Client: A helix on my target, a bacterial HicA family toxin, carries a histidine that my antibody Fv hydrogen-bonds through both side chain and backbone.

The target is: MKLPRDLSGTEVARRLARHYGYRVTRTRGSHMTVTLTARGEDHQVTVPRHRDVRIGTLNAIIADVAAFLGLPKQAVCDTLFG

The starting Fv is: VH: EVQLVESGGGLVQPGGSLRLSCAASEFNLKYFPISWVRQAPGKGLEWVSVIDYKGNIYYADSVKGRFTISRDNSKNTLYLQMNSLRAEDTGVYYCARSVVDWINYWGQGTLVTVSS VL: DIQMTQSPSSLSASVGDRVTITCQASQDIKRGLNWYQQKPGKAPKLLIFDATTLQTGVPSRFSASGSGTDFTFTISSLQPEDIATYYCHQGASFPSTFGQGTRLEIK

This is the structural model for those sequences.
């Protein structure tokens, strides 16, 4: 799975909103919480606000979103970044 | 912005054929369930067909054997081949993208008129 | 197949009124119920998904509740721009099905 190296947290949040309906519900210091309320749950994902989200953090965000939505990680990755 | 643009609608005689297209932009359509939903004049919404991200295909009973949904991933385009058209197939045909179970983007629709 | 029955089929109300539309599924669909708005001459637009969740950008006067087979959609204070037909929809099971629609008018 190929992940971008220069992506800001704001852009990650924007793409999650655009494709899956996540909303920024909290901003604290260097982090945002994006939330999708579906399937009777408030699924919350922490997204760093930094200019360059680390690859490991980005992969964890993708895995978390994919698991919640019941989608393959590759599908989420390609939708957000491909 | 995410866009779905339908085309290929028109006037056709009963028994005729028509192929609708839905061009997607700003996302890869193969990773979402993409549906055709139609609406007869003055009537409600009727789901027609879907292809999911695994390539599974489902049809409404009213169109099975006459309509074929397909996609061309290289063109990011969904198709609906409509054969043996009937007057009751008249309506606006919408292309619709779902997240899991809900449709979050609709195209503008293309009108199909089946009339002698 | 899962039938979706909406009530009422049409409704006339004044600006500021509370409007309620119901939708009943022929079998348990848990939270798999969505609400769409279709203004005259336009494509449908998602308002609410997963029974109760507002889509981003939808005004807070719209709300919904329910689970299982019985679902309710509410506009707390009707506005002139809310003239539309409203549809419930289940997408959890194929064939996916819509209610017959509720035409809402301002008197």
């Amino acid at each position: 799975m190929k992940l971008p190296r220069d992506l800001s947290g704001t852009e990650v949040a924007r793409r999650l909103a655009r494709h899956y309906g996540y909303r920024v519900t909290r901003t604290r210091g260097s982090h945002m919480t994006v939330t999708l309320t579906a399937r009777g749950e408030d699924h919350q994902v922490t997204v760093p606000r930094h200019r360059d989200v680390r690859i490991g953090t980005l992969n964890a965000i993708i895995a978390d979103v994919a698991a919640f939505l019941g989608l393959p990680k590759q599908a989420v990755c390609d939708t957000l970044f491909g | 912005e995410v866009q779905l643009v339908e085309s290929g609608g028109g006037l056709v005689q009963p028994g005729g054929s028509l192929r609708l297209s839905c061009a997607a932009s700003e996302f890869n359509l193969k990773y979402f369930p993409i549906s055709w939903v139609r609406q007869a004049p003055g009537k409600g919404l009727e789901w027609v067909s879907v292809i999911d991200y695994k390539g599974n295909i489902y049809y409404a009973d009213s169109v099975k054997g006459r309509f074929t949904i397909s996609r061309d991933n290289s063109k990011n385009t969904l198709y609906l081949q409509m054969n043996s058209l009937r007057a009751e197939d008249t309506g606006v045909y919408y292309c619709a993208r779902s997240v899991v179970d809900w449709i979050n983007y609709w195209g503008q629709g293309t009108l199909v008129t089946v009339s002698s | 197949d899962i039938q979706m029955t909406q009530s009422p089929s049409s409704l006339s109300a004044s600006v500021g009124d509370r409007v309620t539309i119901t939708c009943q599924a022929s079998q348990d669909i848990k939270r798999g119920l969505n609400w769409y708005q279709q203004k005259p001459g336009k494509a449908p637009k998602l308002l609410i998904f997963d029974a109760t969740t507002l889509q981003t950008g939808v005004p807070s006067r719209f709300s919904a509740s329910g689970s299982g087979t019985d679902f309710t959609f509410t506009i707390s204070s009707l506005q002139p721009e809310d003239i539309a037909t409203y549809y419930c929809h289940q997408g959890a099971s194929f064939p996916s099905t819509f209610g017959q629609g509720t035409r809402l008018e301002i008197k």

Consultant: That is target H19. Numbering runs sequentially along each chain, with HC for heavy and LC for light. All structures and binding effects here are computed, not measured.

Client: The first trial is HC F27I/Y31N/Y53D/N104D. F27 and N104 graze target H19, Y31 contacts A75 and hydrogen-bonds D78, and Y53 meets L71. Is it a predicted improvement?

Consultant: No, a large step backward, with no reliable pose. Aspartate may suit the greasy L71 poorly, but no substitution is isolated.

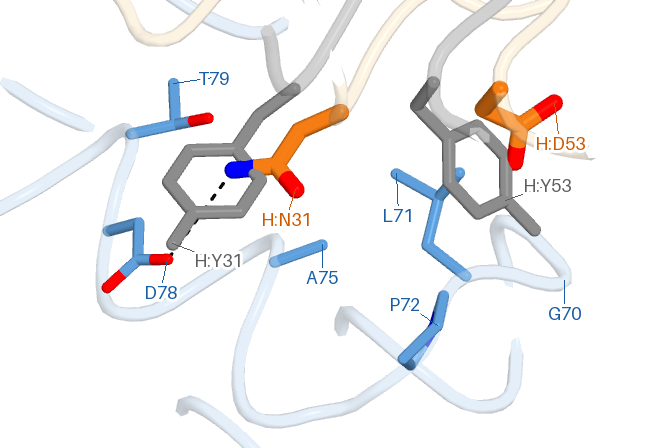
HC Y31N/Y53D near target L71, A75 and D78, with old side chains gray, new ones orange and target residues blue. The close-ups each come from a single predicted structure, whose polar contacts are dashed; some don't hold up in repeat predictions, and the text doesn't count them.

Client: HC Y31N/F32L also changes CDR-H1, where F32 rests against target Y20 and T79. Is it likely to hurt?

Consultant: No, the interaction probably stays the same. N31 keeps A75 but loses D78, and L32 brushes Y20, L71 and T79, so neither ring seems indispensable.

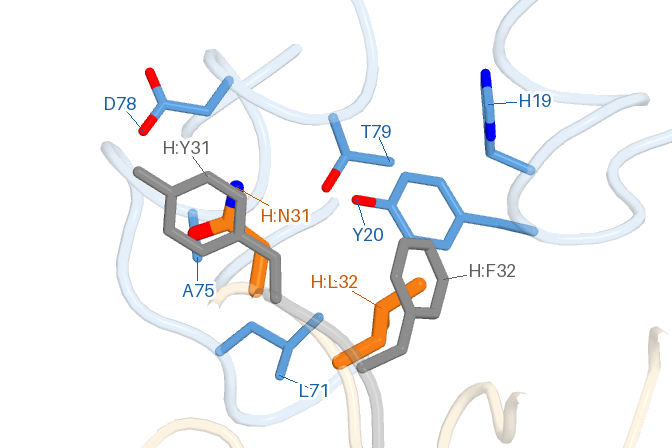
HC Y31N/F32L near target Y20, A75, D78 and T79.

Client: Take HC F32V/Y53H with LC T53I/T56S. In CDR-L2, T53 touches target T37, while T56 skims G21 and R23. Better or worse?

Consultant: Far worse, by prediction. No trustworthy pose emerges, leaving the cause open.

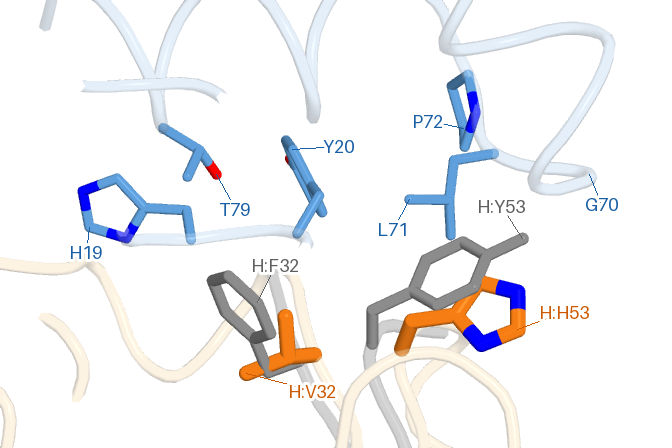
HC F32V/Y53H laid onto the earlier pose, near target Y20, L71 and T79.

Client: What's the verdict on LC T53H alone, replacing that threonine against target T37?

Consultant: No real predicted change. Histidine reaches R23 and hydrogen-bonds T37, but LC D50 loses its bond to the R39 backbone, perhaps cancelling the gain.

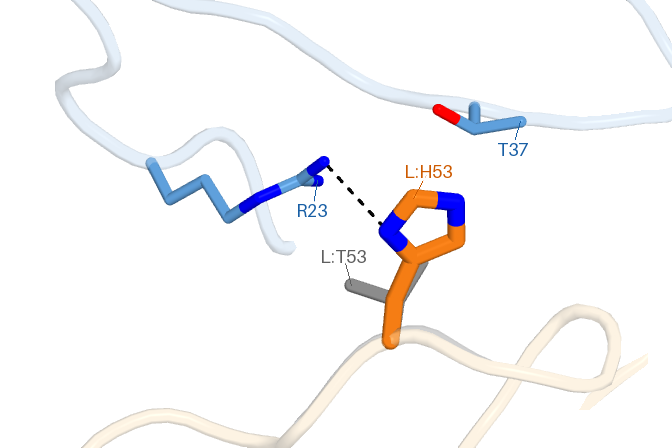
LC T53H near target R23 and T37, with the old binder laid onto the new pose.

Client: Would LC R31K/T53H bind less well? R31, in CDR-L1, lies against target G40.

Consultant: No, about as well in the model. H53 hydrogen-bonds R23 and T37 while the shorter lysine only grazes G40, possibly another even trade.

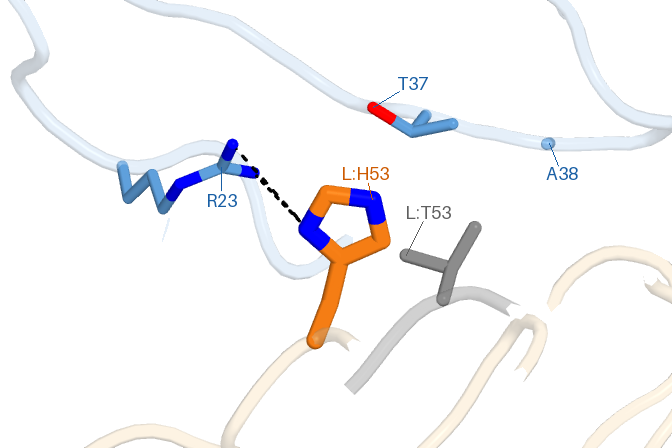
LC T53H near target R23, T37 and A38.

Client: Does HC N56S/V100Y reduce the hold? N56, in CDR-H2, has no lasting contact, and V100, in CDR-H3, meets target R39.

Consultant: No, the predicted hold becomes firmer, making this the running best. Y100 still meets R39 and S56 stays clear, so the contacts don't explain the gain.

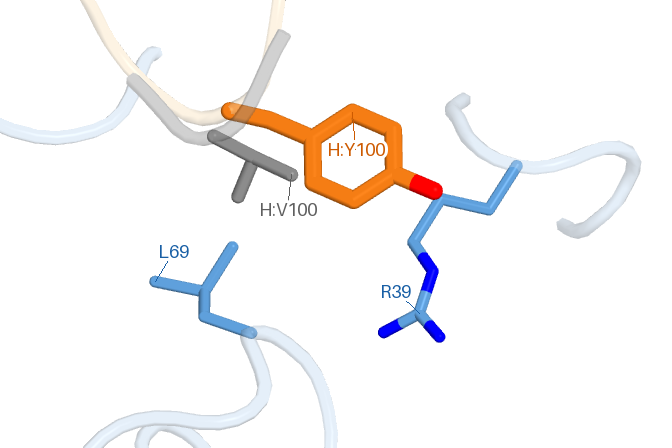
HC V100Y near target R39 and L69.

Client: LC F49, a framework residue, leans on target L36. Does F49M improve on the running best?

Consultant: No, they are predicted roughly equal. Methionine loses that contact while HC Y100 picks up target F68, which may compensate.

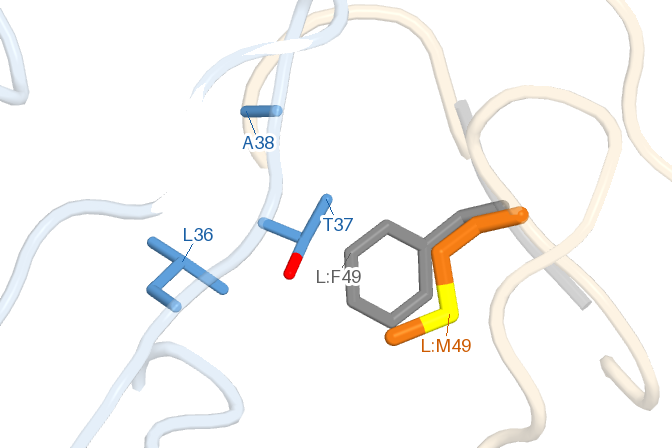
LC F49M near target L36, T37 and A38.

Client: HC Y105, in CDR-H3, hydrogen-bonds the target R18 backbone. Is Y105S likely to hurt?

Consultant: No, the interaction probably holds steady. Serine makes no lasting contact, suggesting that bond contributes little.

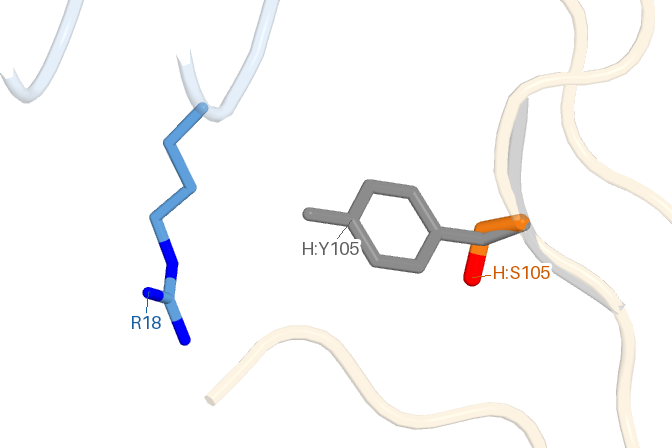
HC Y105S near target R18.

Client: Consider HC Y31R/Y53V/Y105L with LC D50S. The tyrosines hydrogen-bond target D78, G70 and R18, respectively, and D50 bonds the R39 backbone. Better or worse?

Consultant: Predicted far worse, without a dependable pose. Several hydrogen-bonding groups change together, so none takes the blame alone.

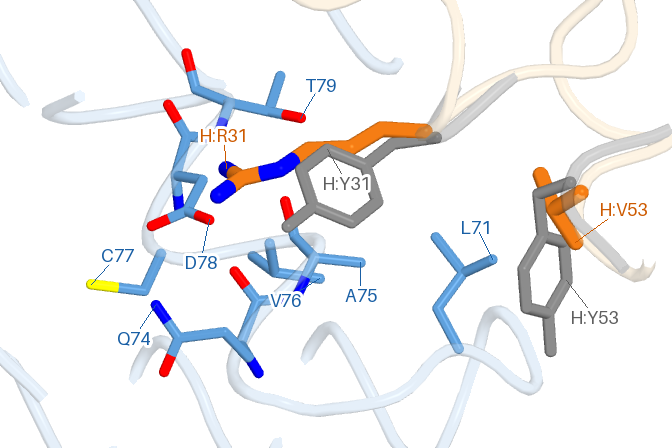
HC Y31R/Y53V laid onto the earlier pose, near target L71, A75 and D78.

Client: What's the verdict on HC E26V/Y53L with LC D50F/T53E? E26 skims target R18 and H19, Y53 meets G70, L71 and P72, D50 holds A38 and R39, and T53 brushes R23 and T37.

Consultant: Unfavorable: weaker predicted binding. V26 grazes H19 and T79, L53 keeps only L71, and F50 covers T37, A38 and G40. E53 forms a salt bridge with R23, but the lost backbone bonds to G70 and R39 may outweigh it.

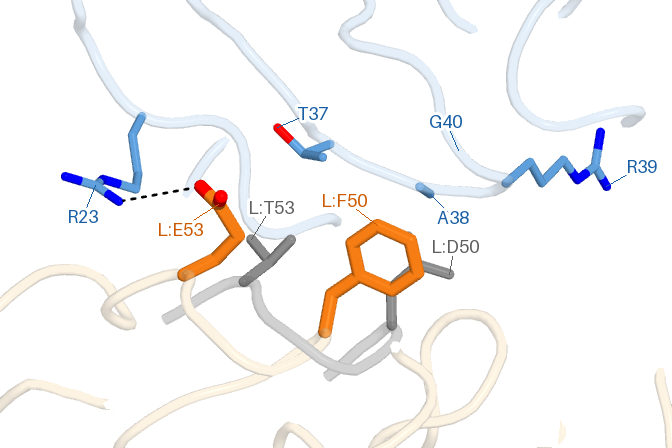
LC D50F/T53E near target R23, T37, A38, R39 and G40.

Client: Would HC Y31N/Y105R with LC F49S/D50I bind less well? The originals engage target D78, R18, L36 and R39, respectively.

Consultant: Yes, much less well by prediction, with no credible pose. The first three positions tolerate some change in earlier trials, which casts suspicion on D50 without isolating it.

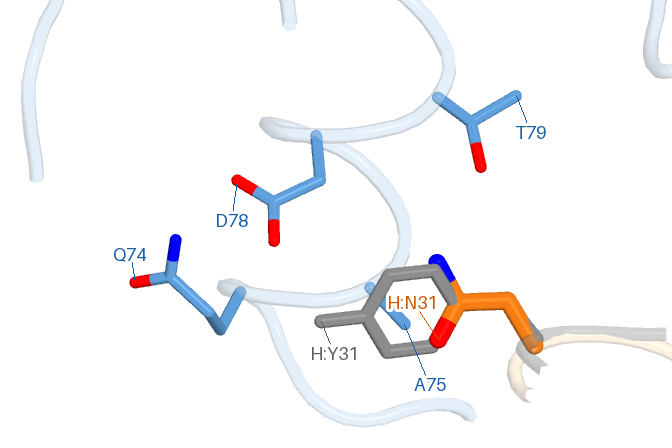
HC Y31N laid onto the earlier pose, near target A75, D78 and T79.

Client: Does LC T53D reduce the hold? The threonine lightly touches target R23 and T37.

Consultant: Yes, the predicted hold drops sharply, and no convincing pose remains. A nearby arginine doesn't guarantee that an acid fits; aspartate may be too short to pair as glutamate does.

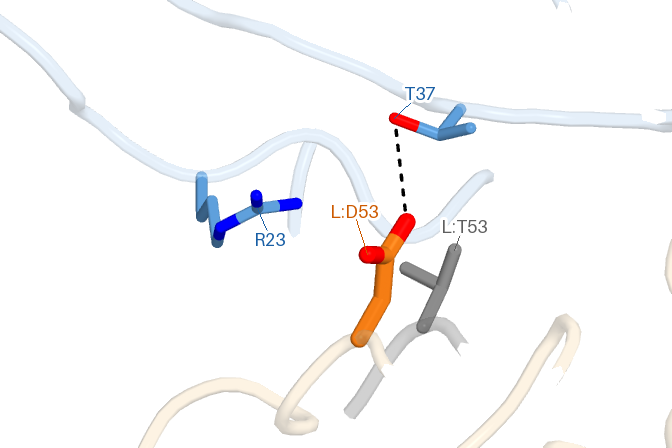
LC T53D near target R23 and T37.

Client: HC W102, in CDR-H3, sits against target A38. Is W102Y an improvement?

Consultant: No, a predicted step backward. Tyrosine bonds the Y20 backbone but gives up A38, suggesting that tryptophan's broad nonpolar face matters more.

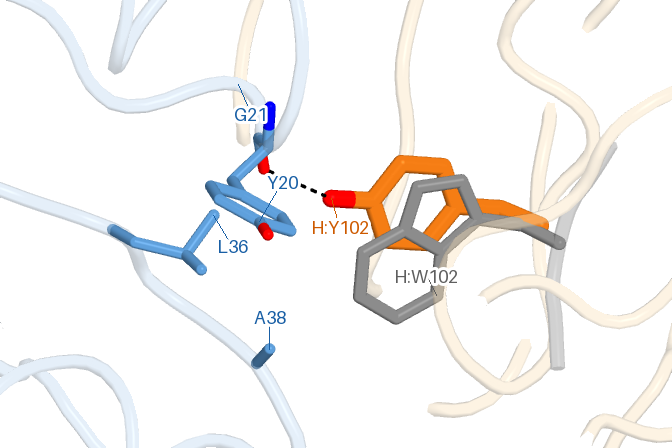
HC W102Y near target Y20, L36 and A38.

Client: Is LC T53H likely to hurt the running best, where the threonine only skirts target R23 and T37?

Consultant: No, it should help, and it becomes the running best. H53 hydrogen-bonds R23 and contacts T37. HC D101 gains a salt bridge with target R39, while HC N104 loses its H19 backbone bond. The substitution is neutral in the starting design, so its benefit apparently depends on HC N56S/V100Y.

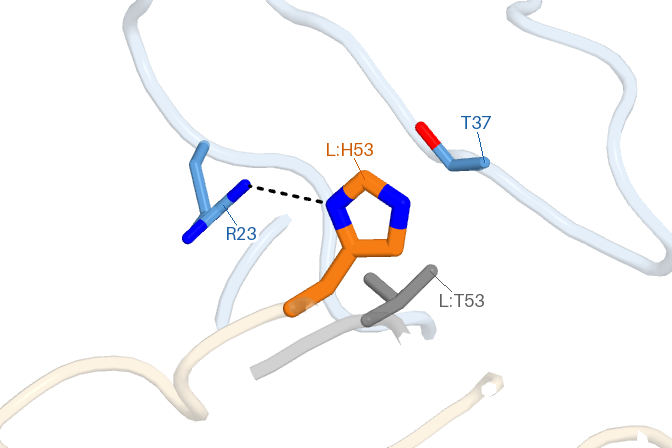
LC T53H near target R23 and T37.

Client: Now HC Y53I/Y58K/Y100V with LC L54W. Y53 meets target L71, Y58 has no lasting contact, Y100 spans A38, R39, F68 and L69, and L54 grazes R23. Better or worse?

Consultant: Predicted better, and the new running best. I53 brushes L71 and P72, K58 stays clear, V100 keeps only R39, and W54 lies against R23. HC D101 loses its salt bridge, but HC N104 rebonds H19, and LC F49 and H53 reach target G21. Closer light-chain packing may explain the gain, though no substitution is isolated.

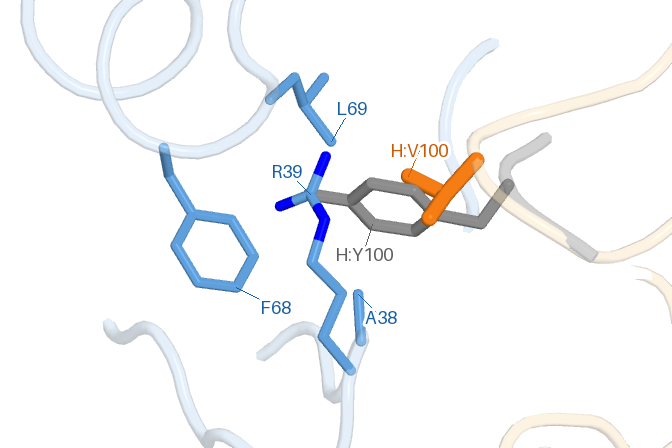
HC Y100V near target A38, R39, F68 and L69.

Client: What's the verdict on LC R31A/D50G? R31 meets target G40, and D50 bonds the backbone of A38, R39 and G40.

Consultant: Unfavorable: much weaker predicted binding. Both positions lose contact, and LC H53 loses target G21 and L36. A carboxylate can gather several backbone NH groups, so removing it plausibly releases this loop, though R31A may contribute.

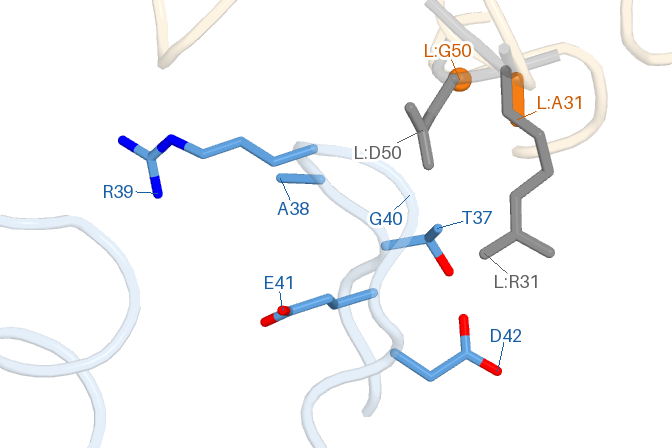
LC R31A/D50G near target A38, R39 and G40.

Client: Would HC Y31L bind less well? The tyrosine touches target A75 and hydrogen-bonds D78.

Consultant: Yes, less well in the model. Leucine contacts A75, D78 and T79, and HC F32 gains H19, but the hydrogen bond goes. Since Y31N/F32L tolerates that loss, the trouble may be a nonpolar group against charged D78.

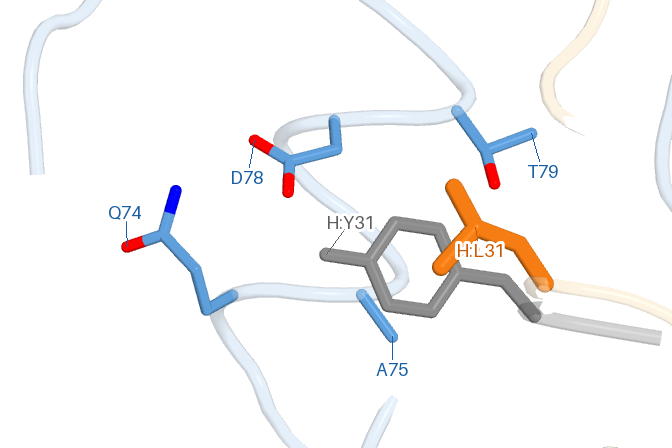
HC Y31L near target A75, D78 and T79.

Client: Which design is best overall?

Consultant: The one carrying HC Y53I/N56S/Y58K and LC T53H/L54W, with HC V100 restored. It is predicted to bind far better than the start, with a confident interface.

Its sequence is: VH: EVQLVESGGGLVQPGGSLRLSCAASEFNLKYFPISWVRQAPGKGLEWVSVIDIKGSIKYADSVKGRFTISRDNSKNTLYLQMNSLRAEDTGVYYCARSVVDWINYWGQGTLVTVSS VL: DIQMTQSPSSLSASVGDRVTITCQASQDIKRGLNWYQQKPGKAPKLLIFDATHWQTGVPSRFSASGSGTDFTFTISSLQPEDIATYYCHQGASFPSTFGQGTRLEIK

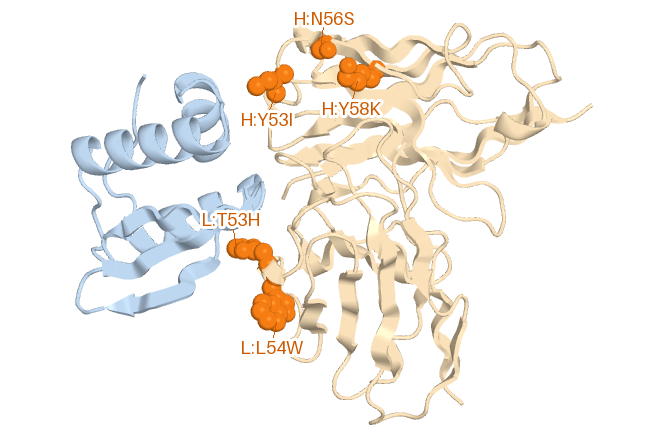
The final complex, target pale blue and binder pale orange, with side chains that differ from the start as orange spheres.

Client: What does this target want from a binder?

Consultant: The predictions favor an aspartate at LC 50 for the target's A38 to G40 backbone, tryptophan at HC 102 against L36 and A38, and tyrosine at HC 31 beside D78. In the best design, LC H53 and W54 put rings against target R23, HC R97 and N104 hydrogen-bond H19, and HC F32 and V99 cover Y20. HC Y105 and LC F49 look more forgiving. Avoid aspartate at LC 53, tyrosine at HC 102 and leucine at HC 31, and be wary of replacing LC D50, since every combination doing so is predicted weaker.